# Binder design at the YurZ surface: worked problems

Target, the YurZ protein from Micrococcales (alkylhydroperoxidase/carboxymuconolactone decarboxylase family): MDHSERLRRLVLDVQPEDPPCASATPVSLDARTRCLVRFAALVAVDASSPSVRHEIDHAVSEGASAEDIVDVLEAIGPLVGRAKVVTAAPRVAIALGVDLDLLGEY

Starting binder, a 93-residue minibinder: MNREEENTLKEFMILVKHLIKKYEKGDLDEELADAIINLSRSLDRDIFKRAVKNAEPERRNEVIEKIKKLKEIFREKGFYEQYDAIDELEKLI

## The site

The binder sits on a surface of the target built from helices and loops. The target's Val86, Pro90, Ile94 and Leu100 offer apolar ground. Its Arg53, Arg82 and Arg91 bring positive charge, and Asp46 brings negative charge. The chain end, Leu102 to Tyr106, lies at one edge.

The starting binder meets this surface with its first two helices and the loop between them. On helix 1, Asn7 lies against target Ile94, Ile14 against Pro90 and Leu100, and Leu15 against Val86, while Glu11 pairs with Arg91 and hydrogen-bonds to Ser49. Asp29 in the loop and Glu31 on helix 2 both form salt bridges with Arg82. Further along helix 2, Leu32 covers Val86, the backbone of Ala35 hydrogen-bonds to Thr87, Asn38 touches Asp46 and Thr87, and Ser42 hydrogen-bonds to Arg91.

All structures here are models, and every verdict on binding is a prediction computed from a modelled interface, not a measurement. The starting binder is the first reference; a variant replaces it only if predicted to bind better.

## Leu39Lys

Problem. Evaluate the effect of Leu39Lys on the affinity of the binder for the target.

Solution. Predicted affinity decreases sharply, so the reference stays. Leu39, on helix 2, makes only light contact with target Thr87 and Arg91. Lys39 places a positive charge near Arg91, and the contact of Ala35 with Val86 disappears. Repulsion between like charges probably contributes to the loss.

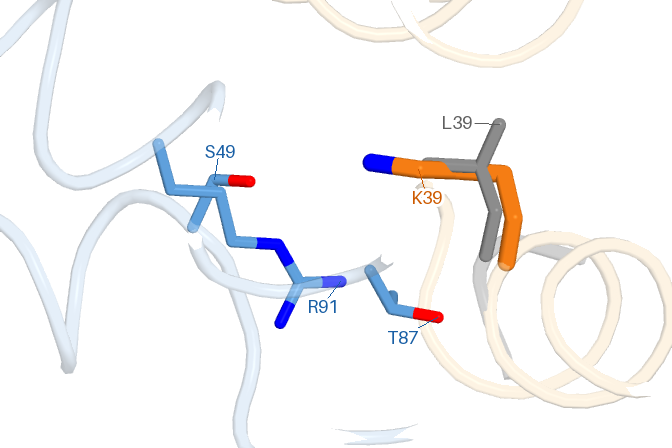
Leu39Lys near target Ser49, Thr87 and Arg91, with the old side chain gray, the new one orange and the target's residues blue. Only one of the repeated predictions is pictured each time, with dashes for its possible hydrogen bonds; the text counts only contacts that most of the models share.

## His18Glu with Ser42Tyr

Problem. Classify the variant carrying both His18Glu and Ser42Tyr as affinity-enhancing, affinity-reducing or neutral toward the target.

Solution. Affinity-reducing by prediction, and by a large margin; the reference is kept. On helix 1, His18 grazes target Val86 and Leu102, whereas Glu18 holds no lasting contact. On helix 2, Ser42 gives up its hydrogen bond to Arg91; Tyr42 instead bonds to the backbone of Val45 and lies against Asp46. A charged side chain suits apolar neighbors poorly, which may matter at position 18, but the two replacements cannot be separated.

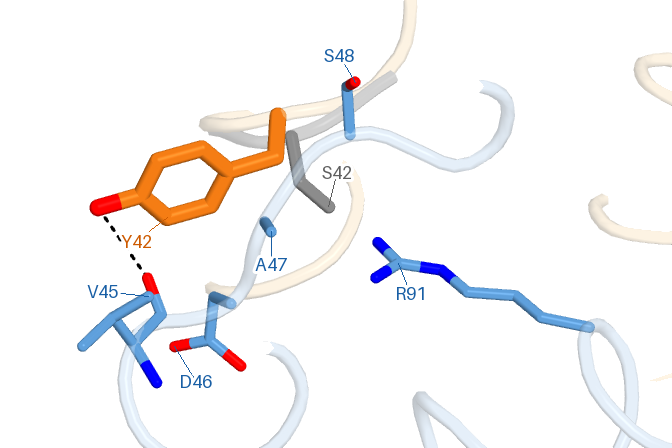
Ser42Tyr beside target Val45, Asp46, Ala47, Ser48 and Arg91.

## Glu62Leu

Problem. Answer with up, down or flat: how does the Glu62Leu variant affect binding?

Solution. Flat, as predicted, and the reference does not change. Glu62 is on helix 4, outside the contact surface, and neither it nor Leu62 keeps a lasting contact with the target. Exchanging a charged side chain for an apolar one therefore probably has little to act on here.

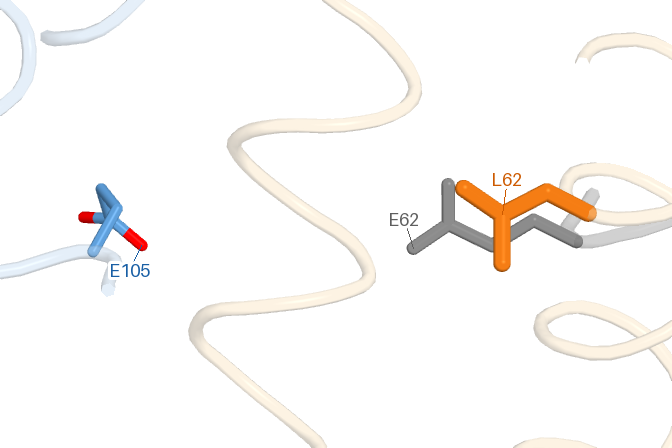
Glu62Leu, drawn with target Glu105.

## Asp29His

Problem. Is Asp29His an upgrade over the reference for binding?

Solution. No, it is a predicted downgrade, and the reference stands. Asp29, in the loop between helices 1 and 2, forms a salt bridge with target Arg82. His29 makes no lasting contact, and Glu31 also stops resting against Arg82. The likely reason is the lost negative charge opposite an arginine.

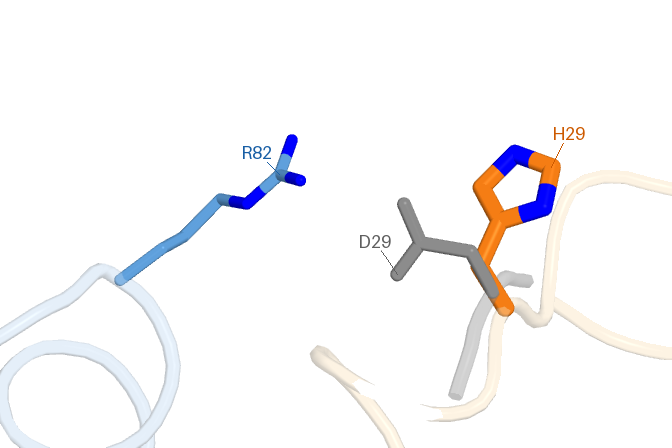
Asp29His facing target Arg82.

## Leu32Ile

Problem. Is Leu32Ile expected to increase the affinity of the binder for the target?

Solution. No; no real change is expected, and the reference remains. Leu32, on helix 2, covers target Val86, while Ile32 shifts to Arg82. Lys10 and Ile14 both gain contact with Ile94, and Asn38 gains a hydrogen bond to Thr87. These gains may offset the lost contact with Val86. The replacement itself keeps both size and apolar character.

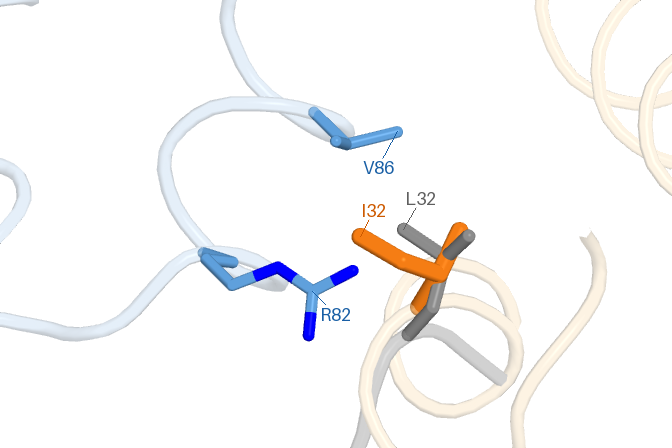
Leu32Ile between target Arg82 and Val86.

## Glu62Pro

Problem. Does Glu62Pro undermine what the reference already does well against the target?

Solution. No, it is predicted to keep pace, without displacing the reference. Position 62, on helix 4, again has no lasting target contact before or after. Proline often disturbs helices, yet no cost appears in the prediction, perhaps because this position lies away from the interface.

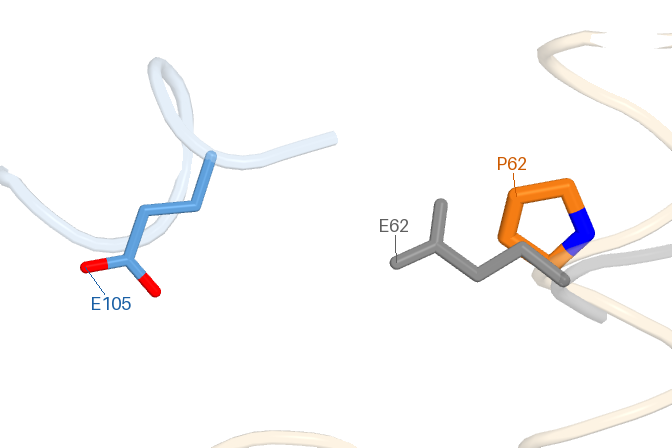
Glu62Pro, drawn with target Glu105.

## Asn38Tyr

Problem. Evaluate the effect of Asn38Tyr on the affinity of the binder for the target.

Solution. Predicted affinity increases, and this variant becomes the reference. Asn38, on helix 2, touches target Asp46 and Thr87. Tyr38 keeps both and adds Ala83 and Lys84. Ser42 gains a backbone-to-backbone hydrogen bond with Ser49, although Glu31 no longer rests against Arg82. The larger aromatic side chain plausibly helps by covering more of the surface.

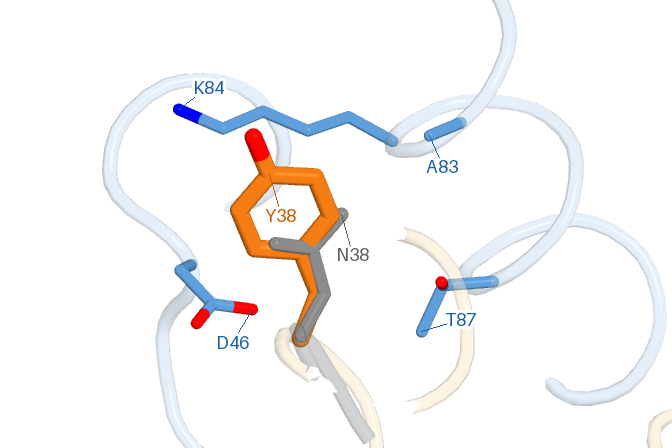
Asn38Tyr among target Asp46, Ala83, Lys84 and Thr87.

## Ser42Arg

Problem. Classify the Ser42Arg variant, built on the Tyr38 reference, as affinity-enhancing, affinity-reducing or neutral toward the target.

Solution. Affinity-reducing, with a large predicted loss; the Tyr38 reference is retained. Ser42, on helix 2, hydrogen-bonds to target Arg91, shares a backbone-to-backbone bond with Ser49 and touches Asp46. Arg42 gains a salt bridge with Asp46 and hydrogen bonds to Thr87, but gives up the bonds to Ser49 and Arg91. Its positive charge also sits close to Arg91, and that repulsion may outweigh the new contacts.

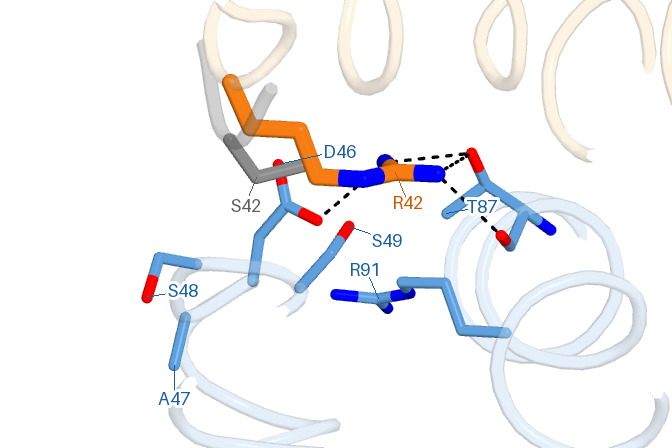
Ser42Arg near target Asp46, Ala47, Ser48, Ser49, Thr87 and Arg91.

## Asn7Asp with Lys21Arg

Problem. Answer with up, down or flat: how does the variant combining Asn7Asp and Lys21Arg affect binding?

Solution. Up, by prediction, and both replacements enter the reference. Both positions are on helix 1. Asp7 rests against target Ile94 just as Asn7 does. Lys21 only skims Gly104, while Arg21 hydrogen-bonds to the backbone of Leu102. Nearby, Lys25 gains contact with Tyr106, including a hydrogen bond to its backbone. The new contacts cluster around position 21, but the gain belongs to the pair, since neither replacement is tested alone.

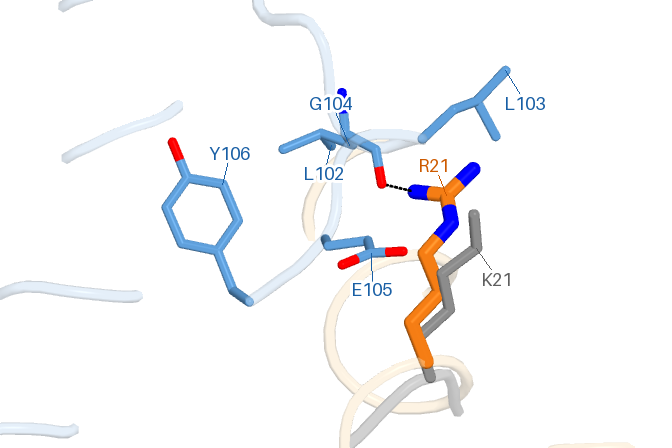
Lys21Arg at the target's chain end, with Leu102, Leu103, Gly104, Glu105 and Tyr106.

## Lys25Arg

Problem. Is Lys25Arg an upgrade over the reference for binding?

Solution. No, it is predicted to be a sideways move, so Lys25 stays. Lys25, near the end of helix 1, lies against target Tyr106 and hydrogen-bonds to its backbone. Arg25 keeps the first contact but not the bond, and Lys10 loses touch with Ile94. The positive charge is preserved, which may be why so little changes.

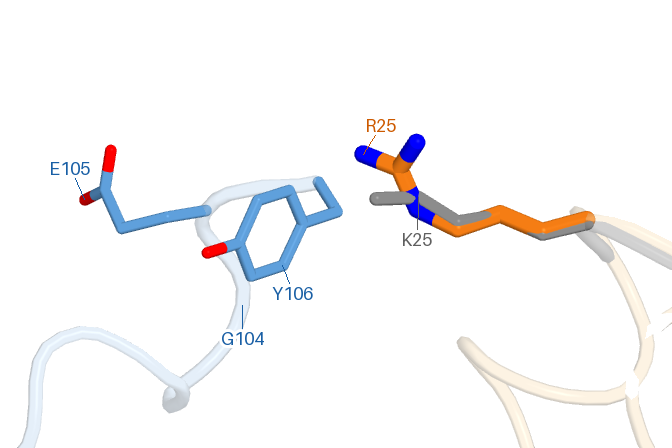
Lys25Arg beside target Gly104, Glu105 and Tyr106.

## Glu31Leu

Problem. Is Glu31Leu expected to increase the affinity of the binder for the target?

Solution. No; a decrease is expected, and the reference keeps Glu31. This residue, at the start of helix 2, forms a salt bridge with target Arg82. Leu31 manages only slight contact with Arg82 and Ala83, and Lys25 no longer rests against Tyr106. An apolar side chain cannot answer the arginine's charge, the probable source of the loss.

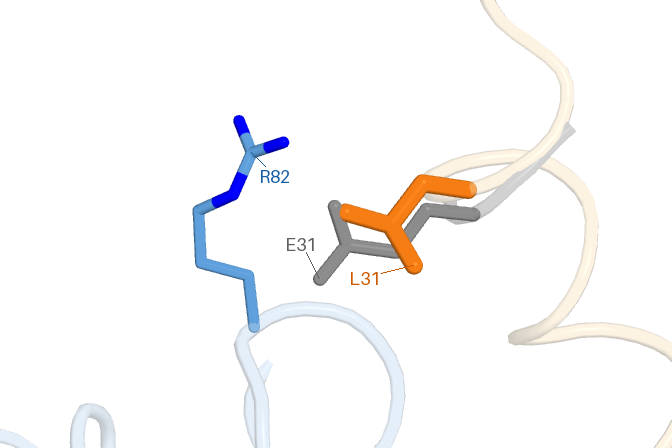
Glu31Leu facing target Arg82.

## Leu15Ile

Problem. Does Leu15Ile undermine what the reference already does well against the target?

Solution. Yes, it is predicted to undermine it, and Leu15 is kept. Leu15, on helix 1, covers target Val86. Ile15 moves to Thr87 and Pro90 instead, and Lys10 loses its contact with Ile94. Both side chains are apolar and equal in size, so the difference may lie in their shape.

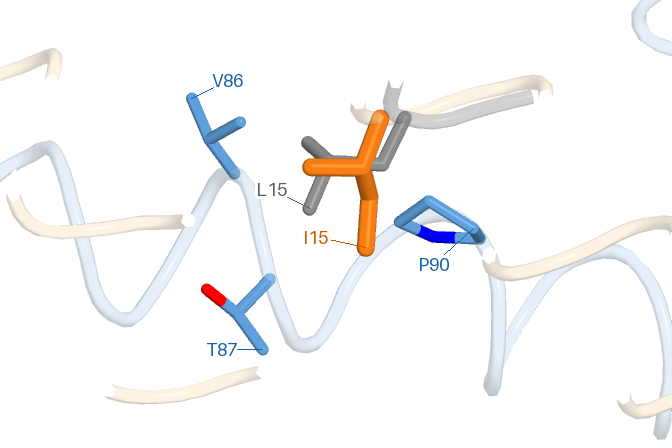
Leu15Ile near target Val86, Thr87 and Pro90.

## Thr8Lys

Problem. Evaluate the effect of Thr8Lys on the affinity of the binder for the target.

Solution. Predicted affinity decreases, leaving the reference as it was. Thr8, on helix 1, lightly touches target Arg53. Lys8 hydrogen-bonds to Ser49, and Asp7 now pairs with Arg53, but Glu11 loses its own salt bridge there. Lys25 also leaves Tyr106, and Ala35 leaves Val86. Adding positive charge in a region that contains Arg53 may be unfavorable, despite the new bond.

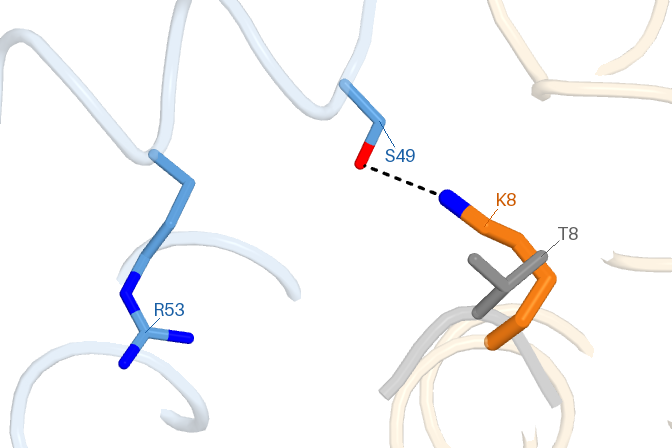
Thr8Lys near target Ser49 and Arg53.

## Glu11Gly

Problem. Classify the Glu11Gly variant as affinity-enhancing, affinity-reducing or neutral toward the target.

Solution. Neutral, by prediction; the reference retains Glu11. That helix 1 residue hydrogen-bonds to target Ser49 and forms salt bridges with Arg53 and Arg91. Gly11 has only faint contact with Pro90 and Ile94. Asp7 picks up a salt bridge with Arg53, and Arg41 one with Asp46, while Lys25 leaves Tyr106. The new salt bridges may compensate in part, but the contacts do not fully explain so small an effect.

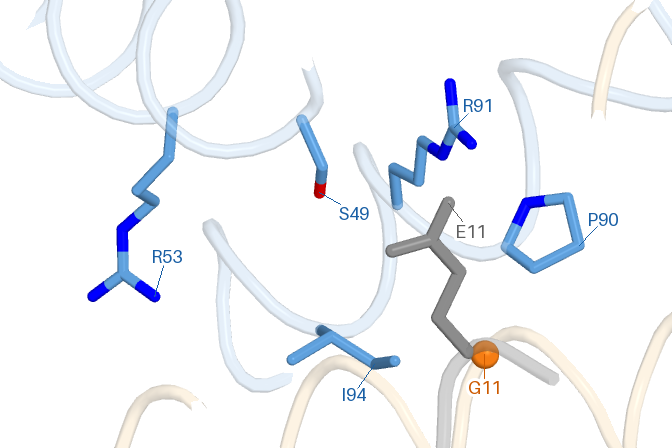
Glu11Gly among target Ser49, Arg53, Pro90, Arg91 and Ile94.

## Asp34Pro with Leu39Phe

Problem. Answer with up, down or flat: how does the variant carrying Asp34Pro and Leu39Phe affect binding?

Solution. Down, as predicted, so neither replacement is adopted. Both are on helix 2. Residue 34 has slight contact with target Ala83 before and after, while Phe39 rests more firmly on Thr87 than Leu39 does. Glu11 gains contact with Pro90 and Ile94, and Asp7 pairs with Arg53. Against this, Ala35 leaves Val86 and Ser42 loses its backbone bond with Ser49. Proline within a helix may disturb the backbone, but the pair hides which replacement is responsible.

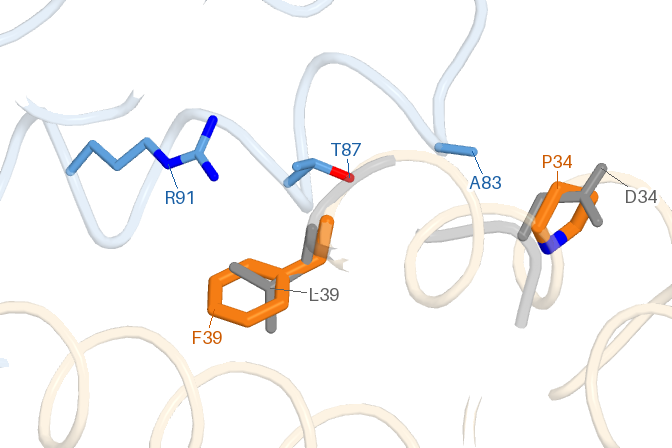
Asp34Pro and Leu39Phe near target Ala83, Thr87 and Arg91.

## His18Val

Problem. Is His18Val an upgrade over the reference for binding?

Solution. Yes, it is a predicted upgrade, and Val18 joins the reference. His18, on helix 1, brushes target Val86; Val18 brushes both Val86 and Leu102. Arg21 gains contact with Leu103, including a hydrogen bond to its backbone. Lys25 loses its bond to the backbone of Tyr106, and Ala35 its contact with Val86. An apolar side chain probably suits these apolar neighbors better than histidine.

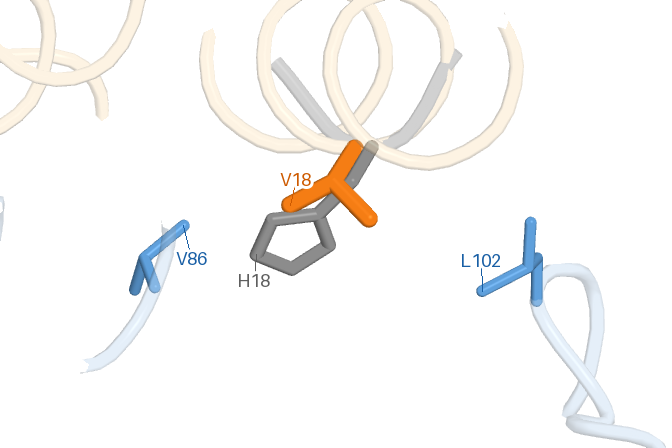
His18Val beside target Val86 and Leu102.

## Asp34Glu

Problem. Is Asp34Glu expected to increase the affinity of the binder for the target?

Solution. No; no appreciable change is expected, and Asp34 remains. On helix 2, both Asp34 and Glu34 make only marginal contact with target Ala83. The replacement preserves the negative charge, which fits the flat prediction.

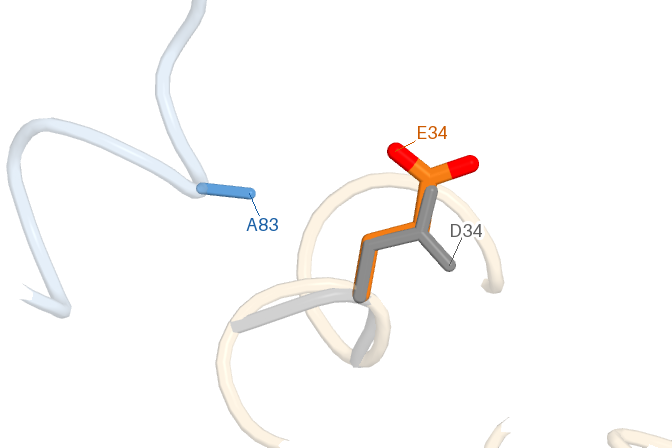
Asp34Glu near target Ala83.

## The best design

The overall best is the reference carrying Asn7Asp, His18Val, Lys21Arg and Asn38Tyr. It is predicted to bind far better than the starting binder.

Final binder: MNREEEDTLKEFMILVKVLIRKYEKGDLDEELADAIIYLSRSLDRDIFKRAVKNAEPERRNEVIEKIKKLKEIFREKGFYEQYDAIDELEKLI

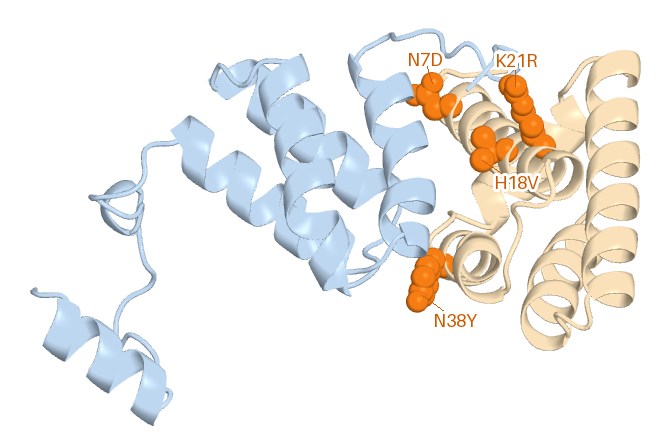
The whole final complex, with the target pale blue, the binder pale orange and the side chains that differ from the start shown as orange spheres.

## What this target wants from a binder

The predictions favor negative charge facing target Arg82: replacing either Asp29 or Glu31 costs predicted affinity. Glu11 also pairs with arginines, yet its loss is predicted to be neutral, so not every salt bridge matters equally.

Apolar side chains suit the area around Val86. Leucine is preferred to isoleucine at position 15, while position 32 tolerates either. Valine is favored over histidine at position 18; glutamate there appears only in a losing pair.

At position 38, a large aromatic side chain that spans Asp46, Ala83, Lys84 and Thr87 is favored over asparagine. At the target's chain end, Arg21 reaches several backbone groups, though its benefit is known only together with Asp7. Either lysine or arginine serves at position 25.

Near Arg91, the predictions favor keeping the small, polar Ser42 and avoiding added positive charge at positions 39 and 42. Lysine at position 8, in the region of Arg53, is also disfavored. Position 62 has little predicted influence, and position 34 accepts glutamate as readily as aspartate; proline there remains unresolved because it was tried only alongside Leu39Phe.